# Fitting a helical minibinder to a MetE domain

This site asked a binder to cover nonpolar side chains while also accommodating the carboxylates and exposed loop backbone among them, groups that are costly to strip of water. The target was a bacterial protein containing a cobalamin-independent methionine synthase MetE C-terminal/archaeal domain. All structures and outcomes here were computed, so they are plausible predictions that no measurement has verified.

Target sequence: MTAKFTPKGIATGIGSLPHLNPEEAVALVMESLPAFPFWPQLPKLSHLEGMTLQYAPGLPGLVEEGESCHMDTGDRGVGELDSFYGLVLGGAIDSFALKGDRAKGFAPFLEALNDAQKGSVKFIKGHVTGPVTLASALKDSRGREIVNDESFREAVSAQLAMNARWQIRKLRVFGAPVIIFLDEPVMEVFGSAYSTLDSETVLALWNPVLDAIREEEGISGIHCCGNTDWALLFEAGTDIVNFDAYNFMDKMTLYAAEAARFMEGGGALAWGIVPTSAEIKGESLDTLSERLEAGLAAFEAAGVDPALLRRQCLLTPSCGMGSLTVEETEMVFARLRELSDKYMRLWENL

Starting binder, 89 residues: RRRRRTADELRQRFSDFFMMMIQYRYGYDGPLDDDDLEALGDRLLDDLEDFLRRHRDDLDDDDYDDFEDMLEAAREQFNDLRDRARRRR

Predicted complex (target, then binder):
């Protein structure tokens, strides 16, 4: 299903939670976000839940050692490219499944979806480490980032595309549209002196994953918690752009013209309006409503259609919550639910 | 050639530092203990500074100034991350 995504203030999360118990994490998600739940990554439970190792199995040349890994891009990795692409081109989607020991929140999430009241879940969210971030985090045997190796970075993107297909097929059986986010925190350094990333490489890495999501009739999103060149994300062909609205609203409003065209084409903005930091302790429904209203007003003053802006708005935490305490996470979810309930009612008839 | 290799090594070392900070800051992976974060961040930044000083003659003045500015910004970002981590406790 393409593009009839009109979230009107519905809320979802990013992906990571700080829990040591997967059933507890999933229960909190289902309780807090019953209409748009997501499966939780649990990085405090296991290093295998981290953004690199969670998605690394099956990559050509992969060498895992302790709590790290690299890709052998020499003879071994080159030799494994043929069998890797044999699986990709052969459509062997199940070979790219999340490994149970690396995504311990996924199976309990499926159980919770199966137990949910019919019709109560409106959307279902999965996620991948985005290919730019994953290729930047992976290194070859010499310690060089895989993003600088064209053949092996393409394999990273292909693997994530196949995993995204797998997640959609697993999740769509529950009868709601499936959303997959590419989590791209590395895009914070795009265009800086710290990074050799260019727009051609970024788009080439995103395209296979975004195409796979579209071909499976899913809805795609790209998430970056830091500030970045938002015009590139709006250009990418994703359905949703997710930004940290708590910290970077003034930066995003500089892109109001690009955002307007994106939304006119059917795209949605996901506002990371609830902070995933100690600042959560000082925020209330009222203070977060004021921030959201100020952001809406700024986009409107820049010429974005008020109805479009609200109809194509979803709410999220500002970032993942894997580094928070469980108590802080519960605060974030409580504020997010309150905010979402308020604005879904206000925007119901848009 | 030597200048290009030195600049490439510095960019890689900065990239390693920012990847560590991104992974920790955003809750995806990286150091799970604030004491380990502080020790690792301090070591990476000190190693960067030492490498930059030892290889000063391998860089032209503009590149050296750029890398010094990057180091200053990296230390500021690390201090902010460390302060945020301490407040969570």
């Amino acid at each position: 299903m393409t593009a009839k995504f009109t979230p009107k203030g519905i809320a979802t999360g990013i992906g990571s939670l700080p829990h040591l118990n997967p059933e507890e994490a999933v229960a909190l998600v289902m309780e807090s976000l019953p209409a748009f739940p997501f499966w939780p990554q649990l990085p405090k439970l296991s290093h295998l839940e981290g953004m690199t190792l969670q998605y690394a199995p099956g990559l050509p040349g992969l060498v895992e050692e302790g709590e790290s890994c690299h890709m052998d891009t020499g003879d071994r990795g080159v030799g494994e490219l043929d069998s890797f692409y044999g699986l990709v081109l052969g459509g062997a989607i199940d070979s790219f499944a999340l490994k149970g020991d690396r995504a311990k929140g996924f199976a309990p999430f499926l159980e919770a979806l199966n137990d949910a009241q019919k019709g109560s879940v409106k959307f279902i969210k999965g996620h991948v480490t985005g290919p730019v971030t994953l290729a930047s985090a992976l290194k070859d045997s010499r310690g060089r980032e895989i993003v600088n190796d064209e053949s092996f970075r393409e394999a990273v993107s292909a693997q994530l595309a196949m995993n995204a297909r797998w997640q959609i097929r697993k999740l769509r059986v529950f009868g709601a549209p499936v959303i997959i986010f590419l989590d791209e925190p590395v895009m914070e350094v795009f265009g800086s002196a710290y990074s050799t990333l260019d727009s051609e490489t970024v788009l080439a890495l995103w395209n296979p994953v975004l195409d796979a999501i579209r071909e499976e009739e899913g809805i795609s999103g790209i998430h970056c918690c830091g500030n970045t060149d938002w015009a590139l994300l709006f250009e990418a062909g994703t359905d949703i752009v997710n930004f940290d609205a708590y910290n970077f609203m003034d930066k995003m409003t500089l892109y109001a013209a690009e955002a307007a065209r994106f939304m006119e084409g059917g795209g949605a903005l996901a506002w990371g309006i609830v902070p995933t930091s100690a600042e959560i302790k000082g925020e209330s429904l009222d203070t977060l409503s004021e921030r959201l209203e100020a952001g809406l007003a700024a986009f409107e003053a820049a010429g974005v259609d008020p109805a479009l802006l609200r109809r194509q708005c979803l709410l999220t935490p500002s970032c993942g919550m894997g580094s928070l305490t469980v108590e802080e996470t519960e605060m974030v979810f409580a504020r997010l639910r309150e905010l979402s309930d308020k604005y879904m009612r206000l925007w119901e008839n848009l | 050639r030597r200048r290009r290799r030195t600049a490439d090594e510095l960019r890689q070392r900065f990239s390693d530092f920012f990847m560590m900070m991104i992974q920790y800051r955003y809750g995806y992976d990286g150091p799970l203990d604030d004491d380990d974060l502080e020790a690792l961040g301090d070591r990476l930044l000190d190693d960067l500074e030492d490498f930059l000083r030892r290889h000063r003659d391998d860089l032209d003045d503009d590149d050296y100034d750029d890398f010094e500015d990057m180091l200053e910004a990296a230390r500021e970002q690390f201090n902010d991350l460390r302060d945020r981590a301490r407040r969570r406790r």

## 1. p.Tyr26Met

The predicted effect of p.Tyr26Met on binding was positive. In binder helix 1, Tyr26 had rested against target Pro185, Cys225 and Cys319. Methionine kept Pro185 and Cys319, reached Asp183 and His223, and made a backbone hydrogen bond to target Ser16. A flexible thioether probably fitted this recess better than a rigid phenol. The neighbouring binder loop lost its hydrogen bonds to target Met51, but binder Tyr24 gained one to target Ser323. The change was kept.

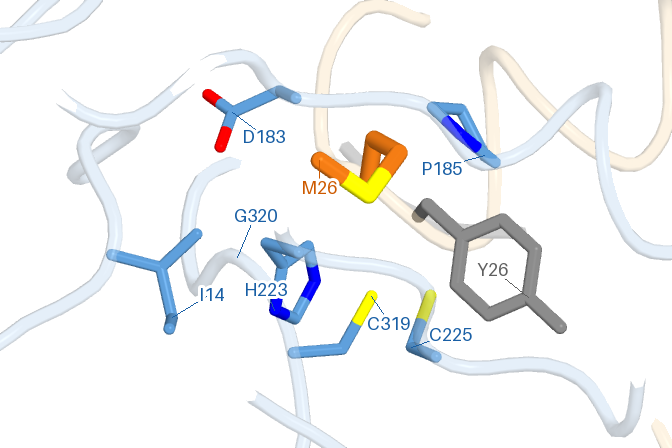
p.Tyr26Met near target Asp183, Pro185, His223 and Cys319, with the old side chain gray, the new orange and target residues blue. Throughout, dashed lines are the polar contacts of just the one model drawn; the text counts only contacts that most of the models share.

## 2. p.Ile22Phe/p.Met26Leu

With p.Ile22Phe/p.Met26Leu, the binder was expected to bind far less avidly than the best design so far. Phe22 retained target Pro185 and Val186 and added Glu188, whereas Leu26 held only Pro185. Branched leucine may have lacked methionine's reach, although the bulkier ring could also have been responsible.

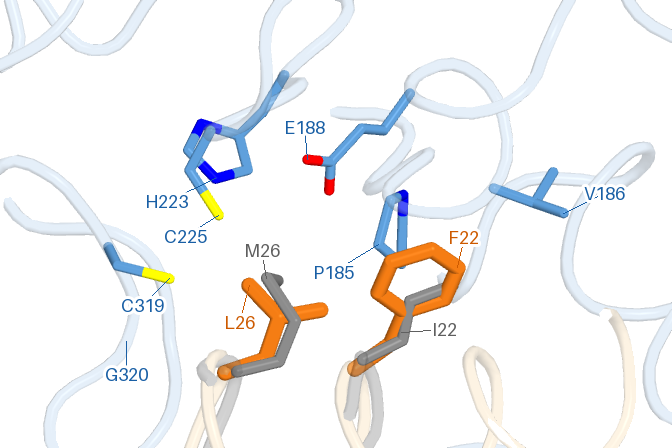
p.Ile22Phe/p.Met26Leu near target Pro185, Val186, Glu188 and His223.

## 3. p.Arg11Tyr/p.Phe18Tyr/p.Arg25Tyr/p.Met26Leu

The p.Arg11Tyr/p.Phe18Tyr/p.Arg25Tyr/p.Met26Leu variant, set against the best design so far, was a much weaker predicted binder. It could not be placed reliably, leaving its contacts unknown. Tyrosine could not have preserved binder Arg25's salt bridge to target Glu188, but none of these helix 1 changes could be singled out.

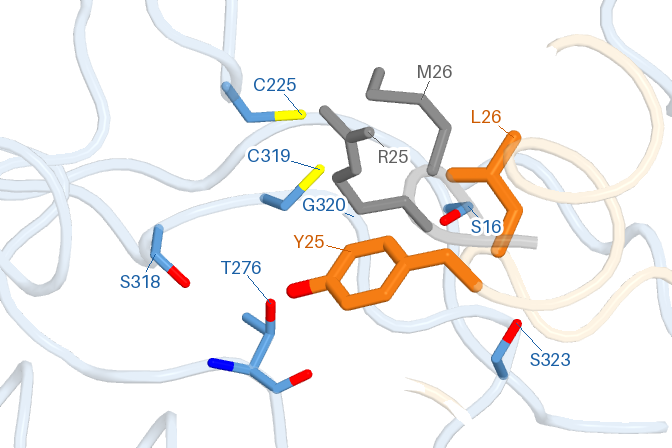
p.Arg25Tyr/p.Met26Leu laid onto the earlier design's pose, near target Ser16, Cys225 and Cys319.

## 4. p.Gln23Leu

The complex bearing p.Gln23Leu was modelled as looser than with the best design so far. Either side chain lay against target Met51, but binder Met19 lost that residue, and binder Tyr24 let go of target Ser323. The cost therefore seemed indirect, spread along helix 1.

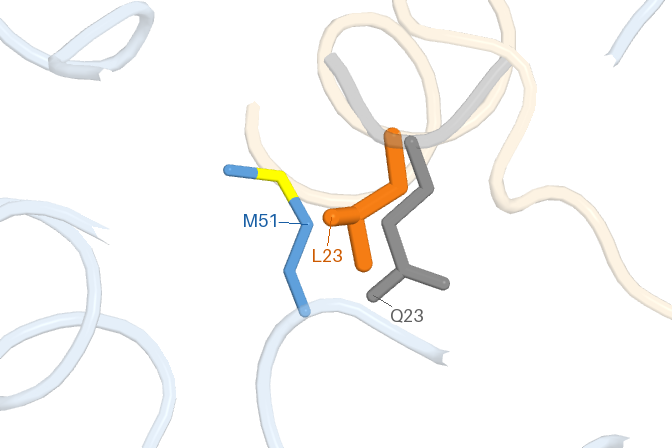
p.Gln23Leu beside target Met51.

## 5. p.Arg88Tyr

The computed effect of p.Arg88Tyr was neutral. This helix 3 position exchanged a salt bridge with target Glu328 for packing against Ala278 and Glu279, while binder Arg84 gained a hydrogen bond to target Asn247. Gains and losses perhaps cancelled, and arginine stayed.

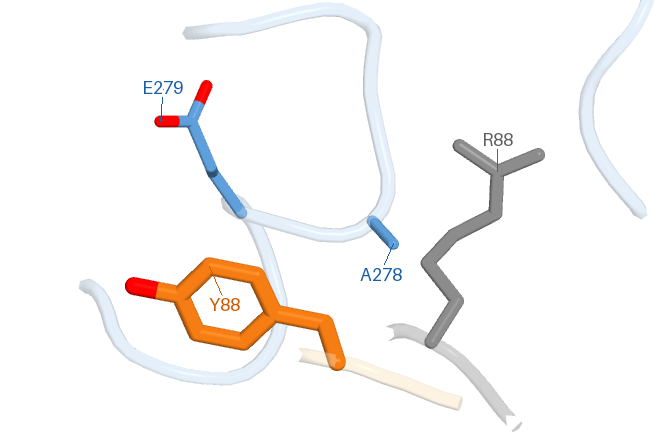
p.Arg88Tyr near target Ala278 and Glu279, with the old binder laid onto the new pose.

## 6. p.Phe18Met/p.Tyr24Phe/p.Met26Glu/p.Gly30Pro

With p.Phe18Met/p.Tyr24Phe/p.Met26Glu/p.Gly30Pro, the binder was predicted to bind less avidly. Met18 preserved contact with target Val189 and Tyr194, Phe24 only grazed target Ser323, and Pro30 found no lasting partner. Glu26 kept the backbone bond to target Ser16 but lost Asp183 and His223. Burying a carboxylate near that aspartate was a plausible, though unisolated, penalty.

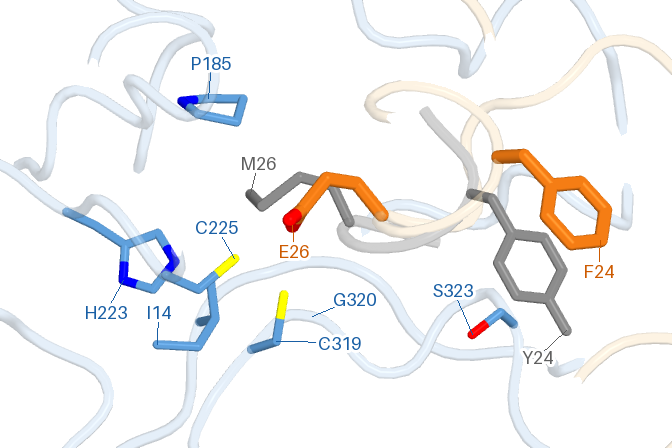
p.Tyr24Phe/p.Met26Glu near target Pro185, His223, Cys319 and Ser323.

## 7. p.Arg87Ser

The p.Arg87Ser variant was an equivalent binder in the prediction and was not retained. In helix 3, arginine had merely brushed target Glu279 and Lys281, so serine's lack of contact apparently cost little.

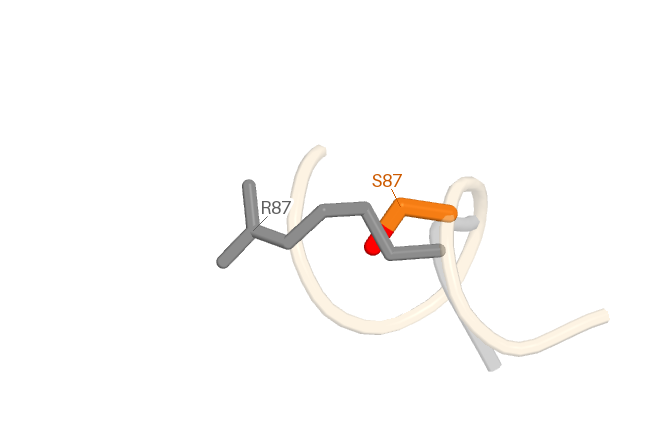
p.Arg87Ser, with the old binder laid onto the new pose and no target residue close enough to draw.

## 8. p.Pro31Arg/p.Met70Glu

The complex bearing p.Pro31Arg/p.Met70Glu was predicted to be tighter than with the best design so far. In the binder loop, Pro31 had hardly reached the target, whereas Arg31 formed a salt bridge with target Glu67. In helix 3, Glu70 lay against target Ala193 and Tyr194 as methionine had. The new charge pair offered an explanation, but the changes were not separated. Both were carried forward.

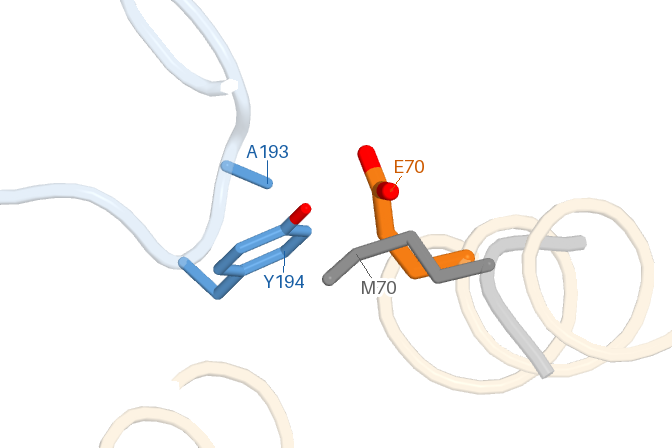
p.Met70Glu beside target Ala193 and Tyr194.

## 9. p.Gln12Arg/p.Met26Leu/p.Tyr28Glu/p.Arg88Pro

The modelled effect of p.Gln12Arg/p.Met26Leu/p.Tyr28Glu/p.Arg88Pro on binding was negative. The binder shifted, and Leu26 only skimmed the target. Arg12 lost glutamine's hydrogen bond to target Glu145, and Pro88 gave up the salt bridge to target Glu328. A new hydrogen bond from Glu28 to the backbone of target Met51 evidently did not compensate.

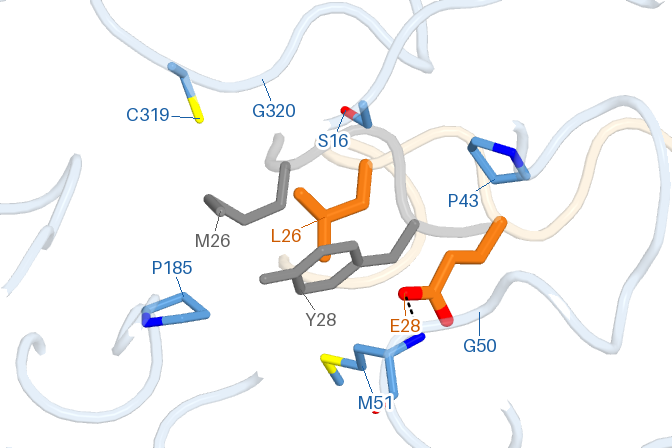
p.Met26Leu/p.Tyr28Glu near target Ser16, Gly50, Met51 and Pro185.

## 10. p.Tyr24Met/p.Arg31Asp

With p.Tyr24Met/p.Arg31Asp, the binder was expected to hold the target far less avidly. Asp31 put a negative charge beside target Glu67, presumably turning attraction into repulsion. Met24 lost the backbone hydrogen bond to target Ser323, so either change could have contributed.

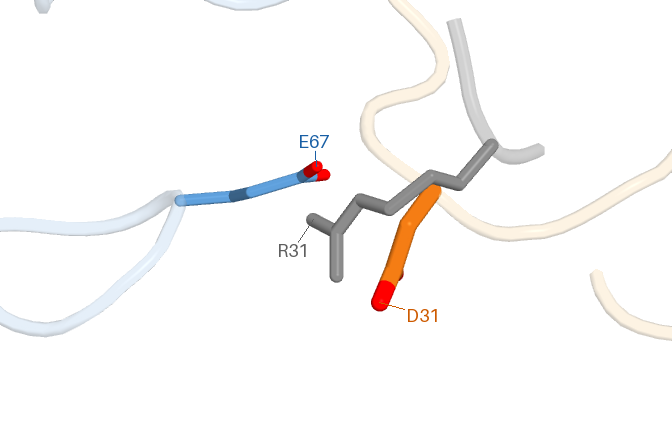
p.Arg31Asp beside target Glu67, with the old binder laid onto the new pose.

## 11. p.Phe18Trp/p.Gly27Val

The p.Phe18Trp/p.Gly27Val variant was computed to be a far weaker binder than the best design so far. No dependable arrangement emerged to explain why. Tryptophan might have crowded target Val189 and Tyr194, where phenylalanine had sat, or valine might have strained a binder turn that needed glycine's flexibility.

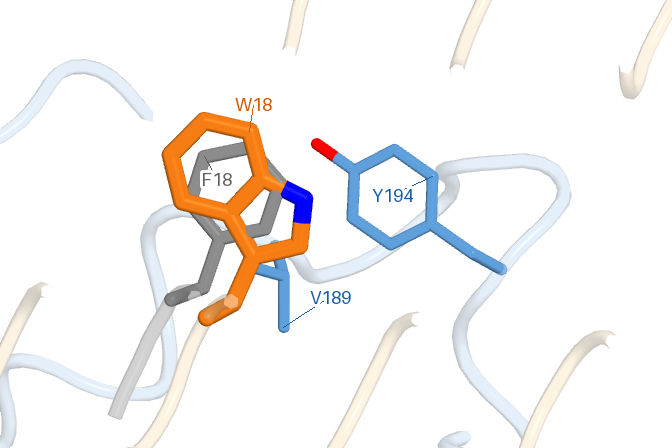
p.Phe18Trp with target Val189 and Tyr194.

## 12. p.Tyr28Trp/p.Asp29Asn/p.Arg84Lys/p.Arg87Leu

The complex bearing p.Tyr28Trp/p.Asp29Asn/p.Arg84Lys/p.Arg87Leu was modelled as tighter, and all four changes were kept. In the binder loop, Tyr28 had leaned on target Met51. Tryptophan also reached Thr129, Thr133, Asp183 and Pro185 and hydrogen-bonded to Gln41. Its broad ring and polar NH seemed suited to this mixed surface.

Binder Lys84 formed a salt bridge with target Glu279 and a hydrogen bond to Asn247, where arginine had made only glancing contact. Binder Asn29 and Leu87 remained peripheral. The contacts pointed to positions 28 and 84 without establishing either one's share.

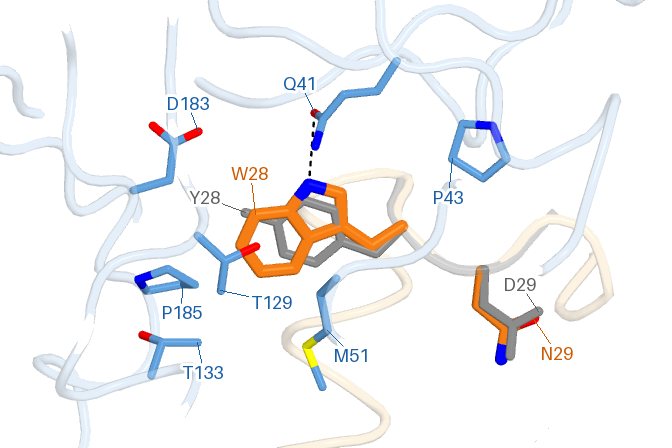
p.Tyr28Trp/p.Asp29Asn near target Gln41, Pro43, Met51, Thr129 and Pro185.

## 13. p.Phe18Met/p.Gln23His/p.Arg25Lys/p.Gln77Asn

The predicted effect of p.Phe18Met/p.Gln23His/p.Arg25Lys/p.Gln77Asn was neutral, and the changes were dropped. Each largely repeated its predecessor's role: Met18 covered target Val189 and Tyr194, His23 met target Met51, and Lys25 paired with target Glu188, which Asn77 just brushed. Preserving the positive charge at position 25 may have been sufficient there.

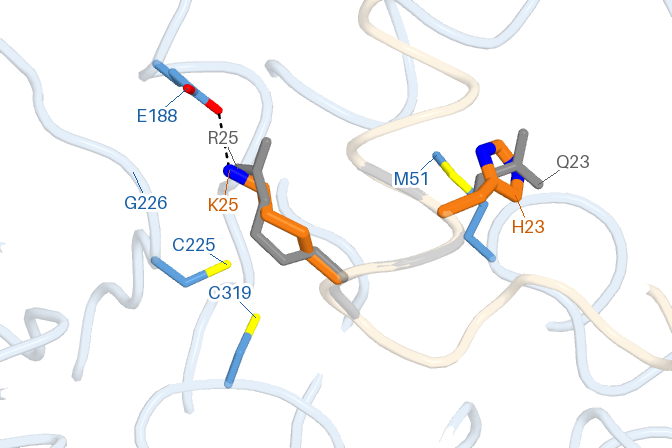
p.Gln23His/p.Arg25Lys near target Met51, Glu188 and Cys225.

## 14. p.Phe18Tyr

With p.Phe18Tyr, the binder was expected to bind about as before. The ring still lay against target Val189 and Tyr194, with no evident benefit from the hydroxyl, so phenylalanine stayed. This suggested that the third variant's large loss had involved its other changes.

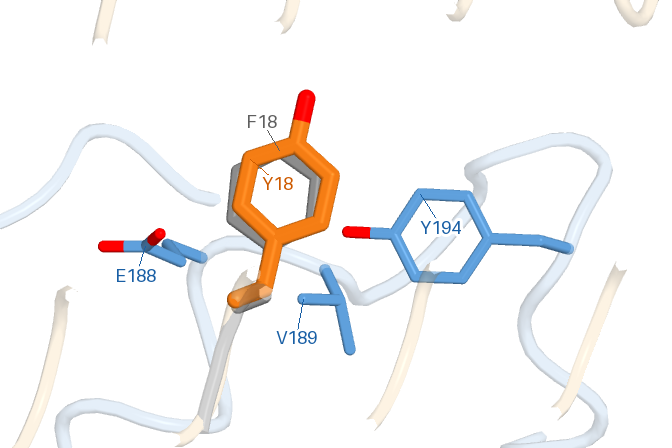
p.Phe18Tyr near target Glu188, Val189 and Tyr194.

## 15. p.Arg4Glu

The p.Arg4Glu variant, set against the best design so far, was predicted to bind equivalently and was not kept. Neither side chain, early in helix 1, engaged the target steadily, which probably explained why reversing the charge mattered so little.

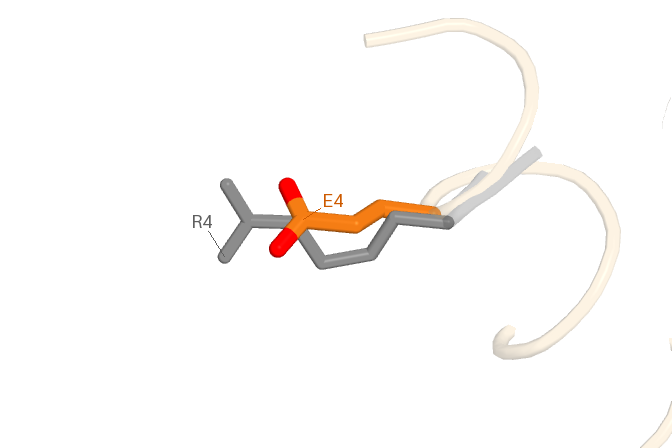
p.Arg4Glu, with no target residue near enough to draw.

## What the predictions favored

The best design overall was the twelfth variant, predicted to bind far better than the start, with a confidently modelled interface. It carried p.Tyr26Met/p.Tyr28Trp/p.Asp29Asn/p.Pro31Arg/p.Met70Glu/p.Arg84Lys/p.Arg87Leu.

Final sequence: RRRRRTADELRQRFSDFFMMMIQYRMGWNGRLDDDDLEALGDRLLDDLEDFLRRHRDDLDDDDYDDFEDELEAAREQFNDLRDKARLRR

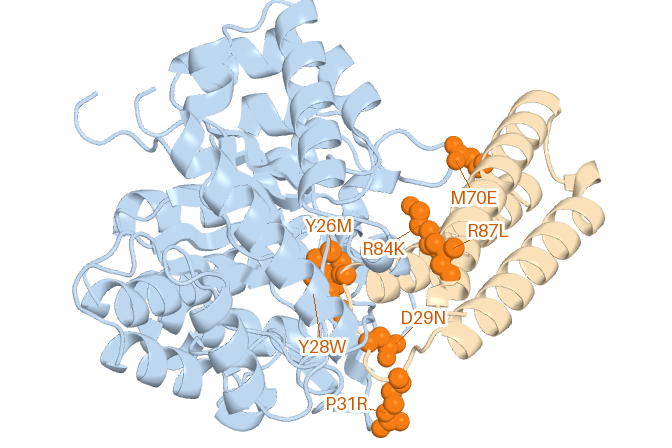
The final complex, with the target pale blue, the binder pale orange and side chains that differ from the start as orange spheres.

The predictions favored a nonpolar helix 1 face, with binder Phe14, Phe18, Met19 and Ile22 covering target Tyr194, Val189, Met51 and Pro185. Flexible methionine at binder position 26 was the only improvement isolated by a single change. Favored in combinations were a large aromatic hydrogen-bond donor at 28 and positive charges at 31 and 84, facing target Glu67 and Glu279. Either arginine or lysine at 25 paired with target Glu188, and binder positions 4, 87 and 88 tolerated the single changes tried.

The predictions argued against leucine at binder position 23. Less certainly, because other changes came with them, they also disfavored leucine or glutamate at 26, an acid at 31, and tryptophan at 18 together with valine at 27.